# Mutating an antibody Fv against a sulfurtransferase

The target is a sulfurtransferase from Gammaproteobacteria: MNPARRITWPRDADGFLLDWHDWNESCAELLASEEHLVLTPAHHEILLMLRAYYARHAHSPAMRALVSLTRRELGPDKGRSIYLLQLFPGSPARLASKIAGLPKPEHCL

The starting binder, with its heavy chain (HC) and light chain (LC) each numbered sequentially: VH: QVQLKESGPGLVAPSQSLSITCTVSGFSLTSYVVNWIRQPPGKGLEWLGMITAPGNTGYNSALKSRLSITKDNSKSQVFLKMNSLQTDDTARYYCARLDSLGDVLLGLGYWGQGTLVTVSA VL: DIQMTQTTSSLSASLGDRVTISCRASHDIDDELNWYQQKPDGTLKLLIYYADSLYSGVPSRFSGSGSGTDYSLTISNLEQEDVATYFCQQTESSPWTFGGGTKLEIK

Predicted complex (target, then binder):
Amino acid sequence: MNPARRITWPRDADGFLLDWHDWNESCAELLASEEHLVLTPAHHEILLMLRAYYARHAHSPAMRALVSLTRRELGPDKGRSIYLLQLFPGSPARLASKIAGLPKPEHCL
Amino acid sequence: QVQLKESGPGLVAPSQSLSITCTVSGFSLTSYVVNWIRQPPGKGLEWLGMITAPGNTGYNSALKSRLSITKDNSKSQVFLKMNSLQTDDTARYYCARLDSLGDVLLGLGYWGQGTLVTVSA
Amino acid sequence: DIQMTQTTSSLSASLGDRVTISCRASHDIDDELNWYQQKPDGTLKLLIYYADSLYSGVPSRFSGSGSGTDYSLTISNLEQEDVATYFCQQTESSPWTFGGGTKLEIK
Repeated sequence: MNPARRITWPRDADGFLLDWHDWNESCAELLASEEHLVLTPAHHEILLMLRAYYARHAHSPAMRALVSLTRRELGPDKGRSIYLLQLFPGSPARLASKIAGLPKPEHCL
Repeated sequence: QVQLKESGPGLVAPSQSLSITCTVSGFSLTSYVVNWIRQPPGKGLEWLGMITAPGNTGYNSALKSRLSITKDNSKSQVFLKMNSLQTDDTARYYCARLDSLGDVLLGLGYWGQGTLVTVSA
Repeated sequence: DIQMTQTTSSLSASLGDRVTISCRASHDIDDELNWYQQKPDGTLKLLIYYADSLYSGVPSRFSGSGSGTDYSLTISNLEQEDVATYFCQQTESSPWTFGGGTKLEIK
């Protein structure tokens, strides 16, 4: 029995949400829990920033663009690679985009 | 002076679990990211994962189902647990501190001496 | 995963030589590449970060270069203390992968 499976959130083979319009806070919490991540307000502001970016540009930002976007939108204290790494360990751009219900960033494998 | 030191069981039987402790001094775990790396004898280095200052973790996807990294900030200790050990998990296990300056990551600037773990029947 | 390849596994050189160790990534890593030295006793030290930047306390005879997928570590004026194995590491994408290492010996 797999009670955690949600048939209302179709995903691709890598676990990314197929339709970014299906995303909500419950979806974000499910995606984060699969990555062993507990979302805080700091996480949420990054996720919402990414979704707004995707709405304008129709692609997820790669790491350099994510750092630059964060600096522009949230200030120089948060627009740092270490800040993003500490919220989304390992691959911040890929992990944050996945939890935000967005496609893989460019150049991400 | 920044120091990290790993302490582990030495010898473990296959299918059992590994627990290693990294004890740190000269810095606070509330301010720095700690990584785990292993090296099988005579071979290269393999990144296992990290635990960040706020406590978020990231893992090597090849090993993710078997790994758990936790810490106790008040004891200055980081813990590595790995389940379902096999003989090819025999390696020297290191903890290392990630350094950064401004918006640039500097890499693993401080390493422990490593602790050898042998998985043998 | 991004594979990091150090084609030369072992290298012999003389004191005073200039040696170059190569590292190739399977994908563009945007200069997110570090170099580490592992002494024969197993001690690891960071030498170079972000492809070409010298870490604090590292002698200036070490230098890094490259971009994209092709990177190099150069050791000028080789000294006996440089006997070690050298590893590159990428941090562009998880997992953070290392090259297989290049063992440097003095002949």

All structures and outcomes here are computed predictions, and none has been confirmed by experiment.

## LC Thr91Ile and Ser94Ala

Problem: LC Thr91 has no steady target contact, while LC Ser94 rests against target Gly90 and Ser91. With Thr91Ile and Ser94Ala, does the binder become less sticky?

Solution: No, it is predicted to become stickier, and this variant becomes the parent sequence for further mutations. LC Ile91 grazes target Gly90, while LC Ala94 rests on Gly90 and hydrogen-bonds through its backbone to Ser91. This loop may suit less polar neighbors, though neither mutation is tested alone.

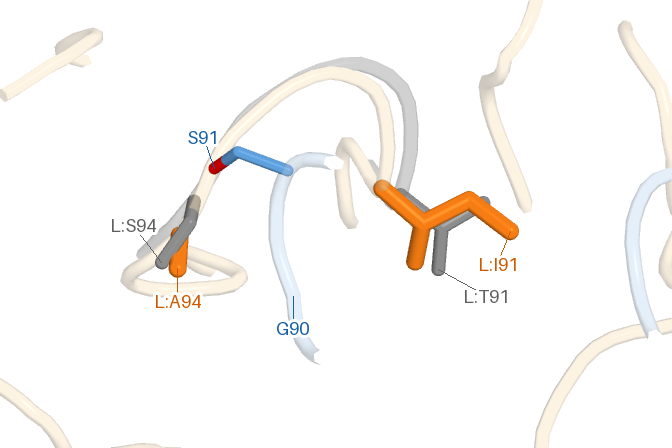
LC Thr91Ile and Ser94Ala near target Gly90 and Ser91, with old side chains gray, new ones orange and target residues blue. Here and below, any dashes link polar atoms that lie close in one sampled model; some don't hold up in repeat predictions, and the text doesn't count them.

## HC Ala53Ser and LC Glu92Asp

Problem: HC Ala53 brushes target Gln86, and LC Glu92 brushes target Met63 and Gly90. Would Ala53Ser with Glu92Asp make a stronger or weaker candidate?

Solution: Weaker, the prediction suggests. HC Ser53 hydrogen-bonds to target Gln86, but HC Val33 loses its contact there. The shorter LC Asp92 only skims target Gly90 and His107. These small shifts offer no clear explanation.

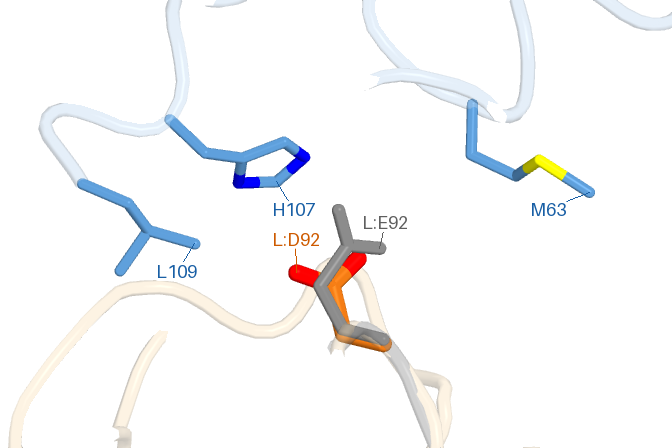
LC Glu92Asp near target Met63, His107 and Leu109.

## HC Ala53Ser, Gly58Ala and Gly102Asp

Problem: HC Ala53, Gly58 and Gly102 lightly touch target Gln86, Pro89 and Arg80, respectively. Would you expect Ala53Ser, Gly58Ala and Gly102Asp to loosen the hold?

Solution: No, the modelled hold is about unchanged, and the parent sequence stays. HC Ser53 hydrogen-bonds to target Gln86 and HC Ala58 meets Pro89, while HC Asp102 finds no steady partner. HC Val33 again leaves target Gln86, so gains and losses may cancel.

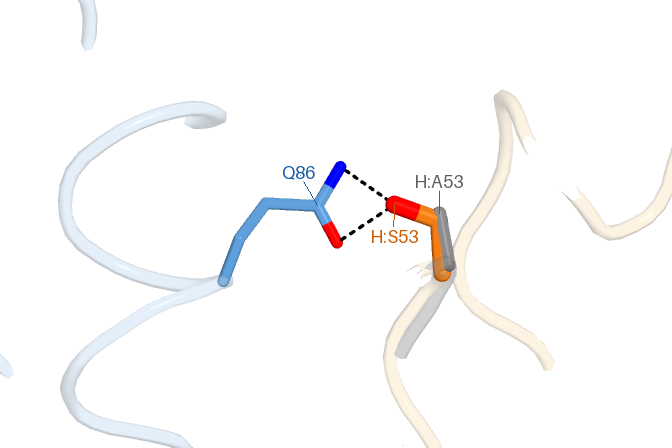
HC Ala53Ser beside target Gln86.

## HC Thr52Arg and Thr57Leu

Problem: HC Thr52 sits against target Gln86 and Pro89, and HC Thr57 grazes that proline. Make a call on Thr52Arg with Thr57Leu: keep, cut or indifferent?

Solution: Cut; predicted binding worsens sharply. The variant cannot be placed reliably, so its contacts are unknown. Arginine may be too long for the space that threonine fills.

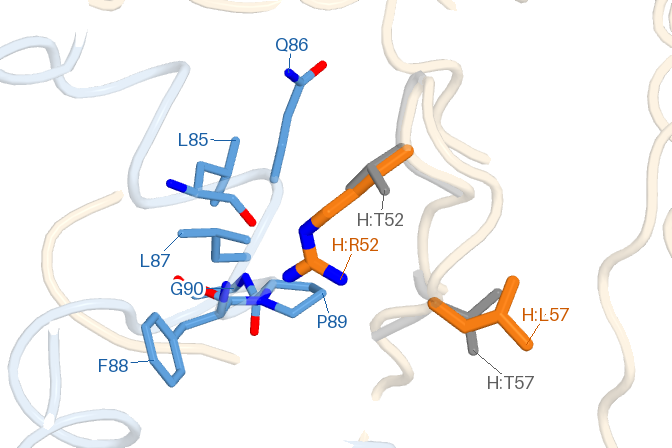
HC Thr52Arg and Thr57Leu overlaid on the parent's pose, near target Gln86 and Pro89.

## HC Gly58Gln and Asp103Pro

Problem: HC Gly58 skims target Pro89. HC Asp103 forms salt bridges with target Arg64 and Arg71, plus backbone hydrogen bonds to Arg64 and Ser81. Do Gly58Gln and Asp103Pro make the binder less sticky?

Solution: Yes, it is predicted to be less sticky. HC Gln58 hydrogen-bonds to the backbone of target Pro89 and contacts Gly90. HC Pro103 still holds target Ser81 but cannot form salt bridges, a loss that probably outweighs the gains.

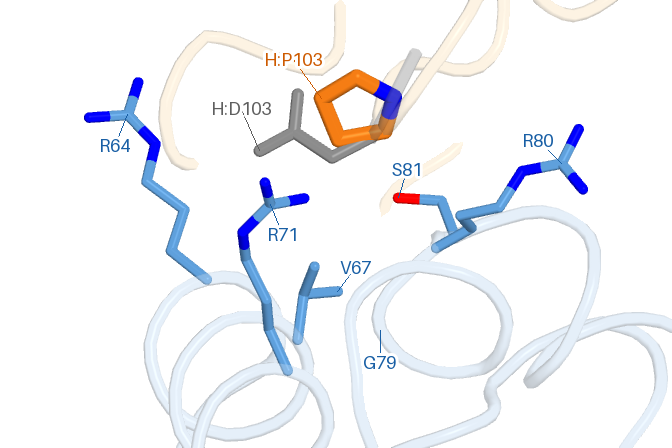
HC Asp103Pro among target Arg64, Arg71 and Ser81.

## HC Thr52Gln, Pro54Ser and Asn56Val

Problem: HC Thr52 and Pro54 lean on target Gln86, whose backbone hydrogen-bonds to HC Asn56. That asparagine also contacts target Leu37 and Pro89. Would Thr52Gln, Pro54Ser and Asn56Val give a stronger or weaker candidate?

Solution: Much weaker by prediction, with no trustworthy bound arrangement. Valine lacks asparagine's hydrogen-bonding amide, serine lacks proline's rigidity, and glutamine needs more room than threonine. Any of these could be responsible.

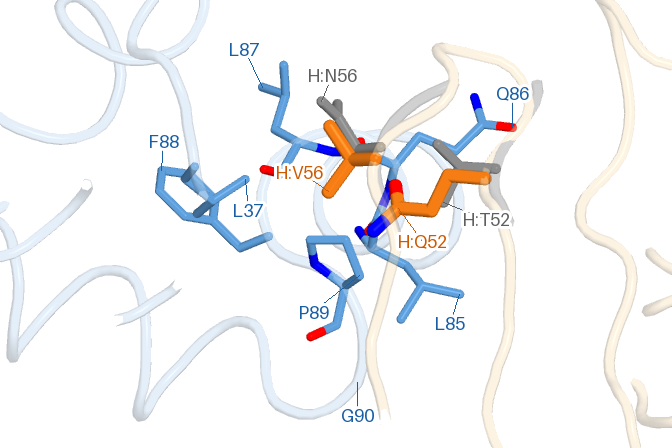
HC Asn56Val and Thr52Gln overlaid on the parent's pose, near target Leu37, Gln86 and Pro89.

## HC Asp103Pro and LC Asp28Glu

Problem: HC Asp103 pairs with target Arg64 and Arg71, while LC Asp28 just reaches target His107. Would you expect Asp103Pro with Asp28Glu to loosen the hold?

Solution: Yes, the computed hold loosens. LC Glu28 gains packing and a backbone hydrogen bond with target His107, but HC position 103 loses both salt bridges. Two setbacks sharing Asp103Pro suggest that its negative charge matters.

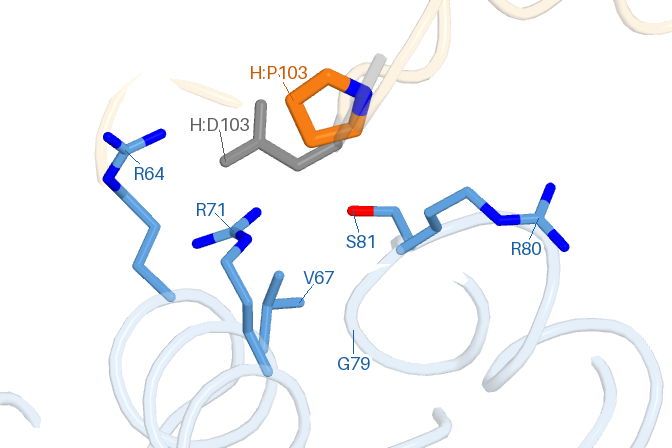
HC Asp103Pro with target Arg64, Arg71 and Ser81.

## HC Thr57Ile and Ser100Pro

Problem: HC Thr57 brushes target Pro89, and HC Ser100 lies against target Ile82. What is your call on Thr57Ile with Ser100Pro: keep, cut or indifferent?

Solution: Indifferent; predicted binding is essentially flat, and the parent sequence stays. HC Ile57 only grazes target Glu35 and Pro89, while HC Pro100 preserves the Ile82 contact. HC Leu106 replaces Leu105 against target Ile82, apparently an even trade.

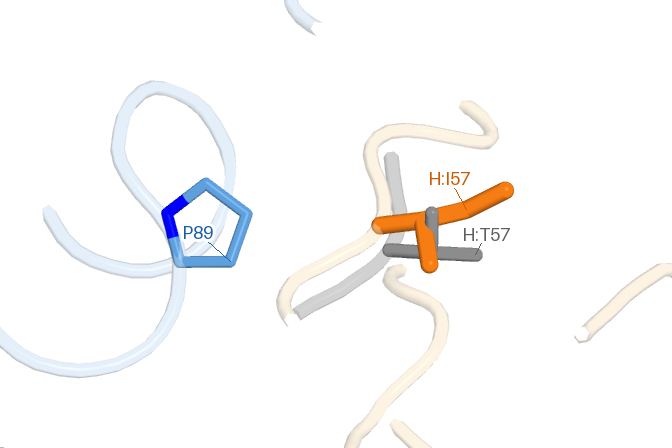
HC Thr57Ile beside target Pro89.

## HC Leu98Ile and LC Tyr50Ile

Problem: HC Leu98 lightly touches target Ile82 and Leu85, as LC Tyr50 does target Arg64. With Leu98Ile and Tyr50Ile, does the binder become less sticky?

Solution: Yes, less sticky in the prediction. HC Ile98 keeps both faint contacts, but LC Ile50 has no steady partner and HC Val33 leaves target Gln86. Tyrosine's reach and polar tip may suit an arginine neighbor better.

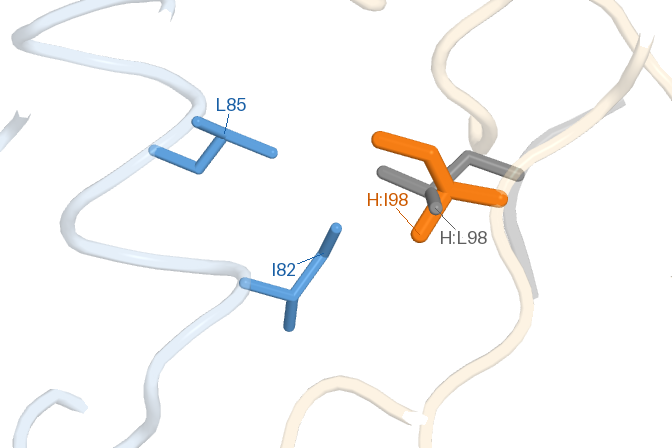
HC Leu98Ile near target Ile82 and Leu85.

## HC Pro54Gly and LC Tyr50Val

Problem: HC Pro54 rests on target Gln86, and LC Tyr50 skims target Arg64. Would Pro54Gly with Tyr50Val be a stronger or weaker candidate?

Solution: Far weaker, it seems from the prediction, which yields no dependable placement. Both mutations remove contact surface, and glycine may also slacken a loop that proline keeps in shape.

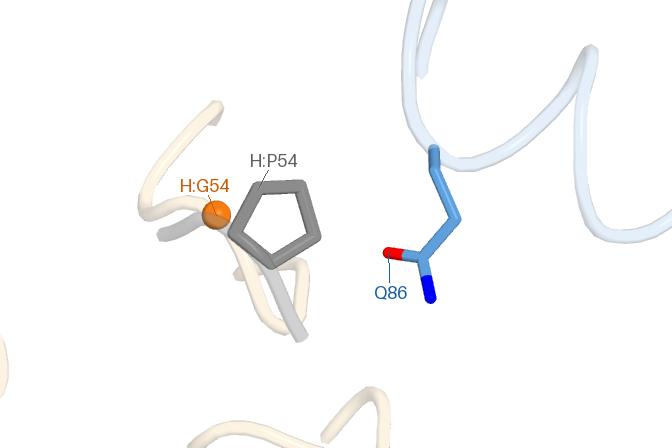
HC Pro54Gly beside target Gln86.

## HC Asn56Leu, Gly58Ser and Leu105Arg

Problem: HC Asn56 contacts target Leu37, Pro89 and the Gln86 backbone, and HC Gly58 grazes that proline. HC Leu105 covers target Ser81, Ile82 and Leu85. Would you expect Asn56Leu, Gly58Ser and Leu105Arg to loosen the hold?

Solution: No, they tighten the predicted hold, and this variant becomes the parent sequence. HC Leu56 trades the Gln86 hydrogen bond for contact with target Leu87, and HC Ser58 settles against target Pro89. HC Arg105 has no steady partner, but its neighbors Val104 and Leu106 engage target Ser81, with Val104 also reaching target Val67. The gain may come from this loop rearrangement or from fuller contact at position 58.

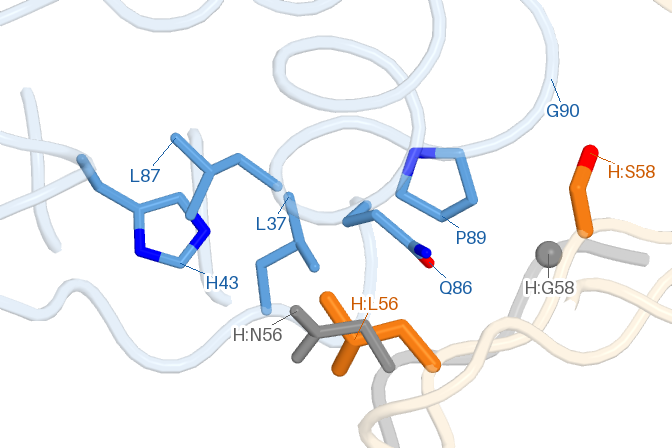
HC Asn56Leu and Gly58Ser near target Leu37, Leu87 and Pro89.

## HC Pro54Phe, Ser58Gln and Ser100Val

Problem: HC Pro54, Ser58 and Ser100 lie against target Gln86, Pro89 and Ile82, respectively. Make a call on Pro54Phe, Ser58Gln and Ser100Val: keep, cut or indifferent?

Solution: Cut; computed binding worsens greatly. All three contacts persist, and HC Gln58 adds a hydrogen bond to the backbone of target Pro89. The contacts do not explain the drop, though losing proline's rigidity might.

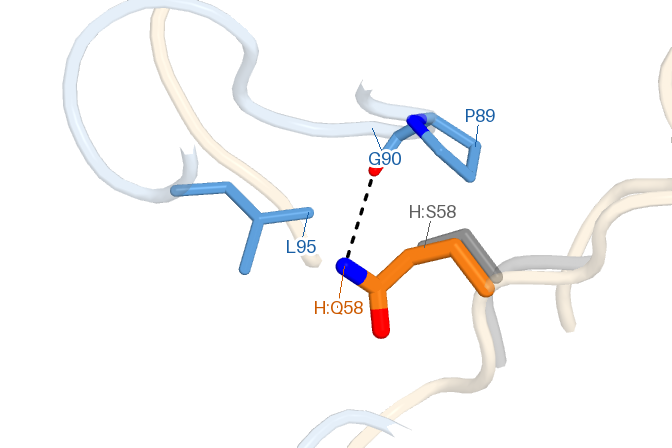
HC Ser58Gln near target Pro89, Gly90 and Leu95.

## HC Leu56Asn and Leu101Thr

Problem: HC Leu56 nestles against target Leu37, Leu87 and Pro89, while HC Leu101 has no steady target contact. Do Leu56Asn and Leu101Thr make the binder less sticky?

Solution: No, it is modelled as stickier, and this variant becomes the parent sequence. HC Asn56 recovers its hydrogen bond to the backbone of target Gln86 while still touching Leu37 and Pro89. HC Thr101 has no steady partner, but the HC Gly102 backbone now bonds to target Arg80. Either bond could contribute, and the earlier gain may have come despite Asn56Leu.

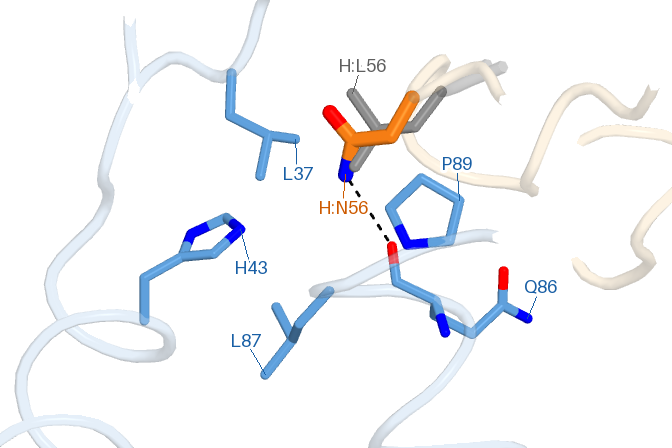
HC Leu56Asn near target Leu37, Gln86 and Pro89.

## HC Leu106Pro and LC Asp31Thr

Problem: HC Leu106 presses against target Ser81 and Ile82, and LC Asp31 forms a salt bridge with target Arg64. Would Leu106Pro with Asp31Thr be a stronger or weaker candidate?

Solution: Much weaker, the prediction indicates. HC Pro106 loses steady contact, HC Ser100 leaves target Ile82, and LC Thr31 offers target Arg64 only a hydrogen bond. Lost packing and lost charge pairing are both plausible causes.

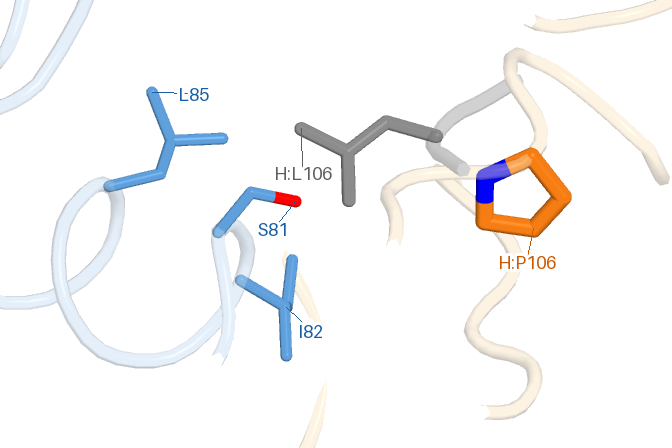
HC Leu106Pro near target Ser81, Ile82 and Leu85.

## HC Leu106Val and LC Asp30Tyr

Problem: HC Leu106 covers target Ser81 and Ile82, while LC Asp30 pairs with target Arg64. Would you expect Leu106Val with Asp30Tyr to loosen the hold?

Solution: Yes, the modelled hold loosens greatly. LC Tyr30 hydrogen-bonds with target Arg64 and His107 but gives up the salt bridge. HC Val106 makes no steady contact, perhaps because it is too short to reach the helix.

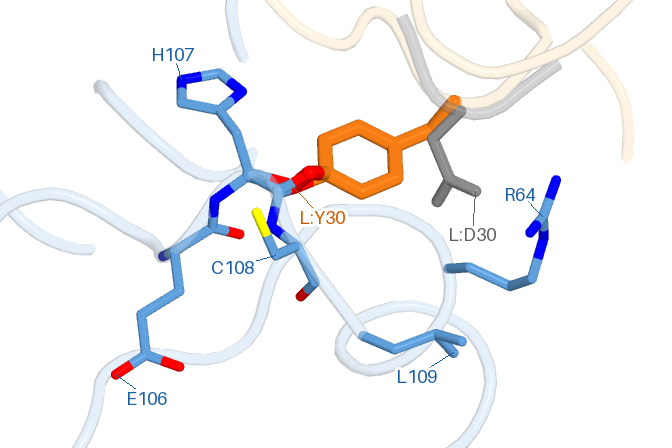
LC Asp30Tyr near target Arg64, His107 and Leu109.

## HC Pro54Arg and Leu106Ile

Problem: HC Pro54 meets target Gln86, and HC Leu106 meets target Ser81 and Ile82. What is your call on Pro54Arg with Leu106Ile: keep, cut or indifferent?

Solution: Cut; predicted binding falls steeply. HC Arg54 contacts target Gln86 and Leu87, but HC Ile106 disengages and HC Asp103 loses its backbone bond to target Ser81. Isoleucine matches leucine in size but branches nearer the backbone, so shape may matter, as may the missing proline.

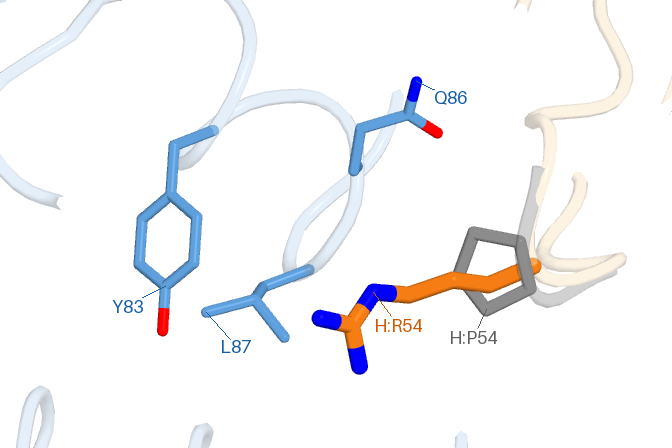
HC Pro54Arg near target Tyr83, Gln86 and Leu87.

## HC Ala53Gly, Asn56Lys and Thr101Ser

Problem: The HC Ala53 backbone and the HC Asn56 side chain both hydrogen-bond to target Gln86, while HC Thr101 has no steady contact. With Ala53Gly, Asn56Lys and Thr101Ser, does the binder become less sticky?

Solution: Yes, far less sticky by prediction. HC Gly53 keeps its bond, whereas HC Lys56 retains only the packing against target Leu37 and Pro89. HC Ser100 also loses a hydrogen bond to target Arg80. The missing bonds, perhaps with glycine's flexibility, may explain the decline.

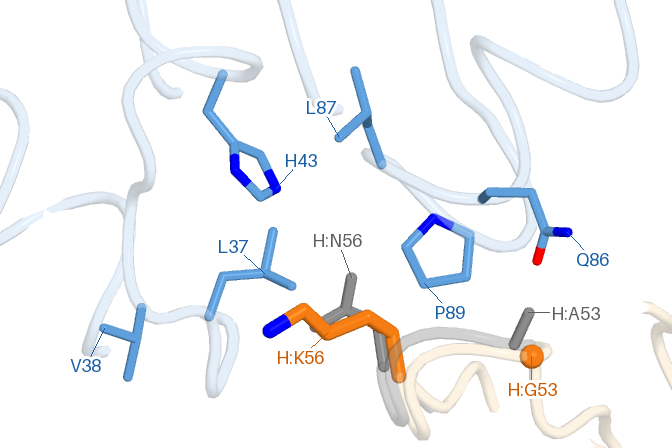
HC Asn56Lys and Ala53Gly near target Leu37, Gln86 and Pro89.

## What this target wants from a binder

The best design overall is the variant made with HC Leu56Asn and Leu101Thr: VH: QVQLKESGPGLVAPSQSLSITCTVSGFSLTSYVVNWIRQPPGKGLEWLGMITAPGNTSYNSALKSRLSITKDNSKSQVFLKMNSLQTDDTARYYCARLDSTGDVRLGLGYWGQGTLVTVSA VL: DIQMTQTTSSLSASLGDRVTISCRASHDIDDELNWYQQKPDGTLKLLIYYADSLYSGVPSRFSGSGSGTDYSLTISNLEQEDVATYFCQQIESAPWTFGGGTKLEIK

It differs from the start by HC Gly58Ser, Leu101Thr and Leu105Arg, and LC Thr91Ile and Ser94Ala. Its predicted binding is far better, with a confidently modelled interface.

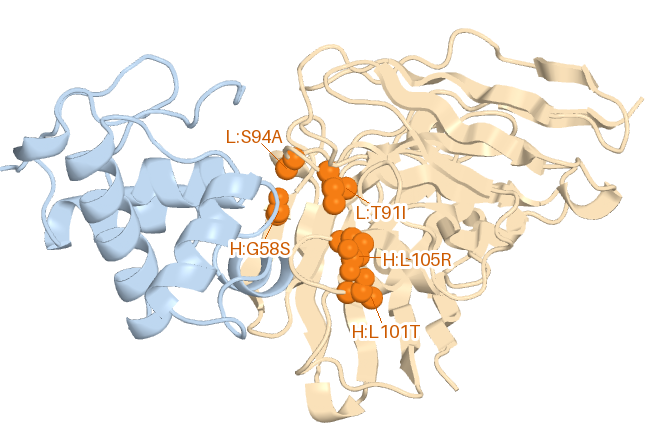
The final complex, with the target pale blue, the binder pale orange and side chains that differ from the start as orange spheres.

Because mutations always come in groups, each positional preference is an inference. Around target Gln86 and Pro89, the predictions favor compact residues: HC Thr52, a rigid Pro54, a hydrogen-bonding Asn56 and a small Ser58. Near target Leu85 and Gly90, they favor the largely nonpolar surface of HC Met50, LC Ala94 and LC Trp96.

Against target Ser81 and Ile82, they favor leucine at HC 106, while HC 101 and 105 accept polar residues. They also favor acids facing the target's arginines: HC Asp103 at Arg71, and LC Asp30 and Asp31 at Arg64, where LC Tyr50 adds a hydrogen bond.

The predictions argue against long side chains at HC 52, replacing HC Pro54 or LC Tyr50, neutralizing those acids, or exchanging HC Leu106 even for valine or isoleucine.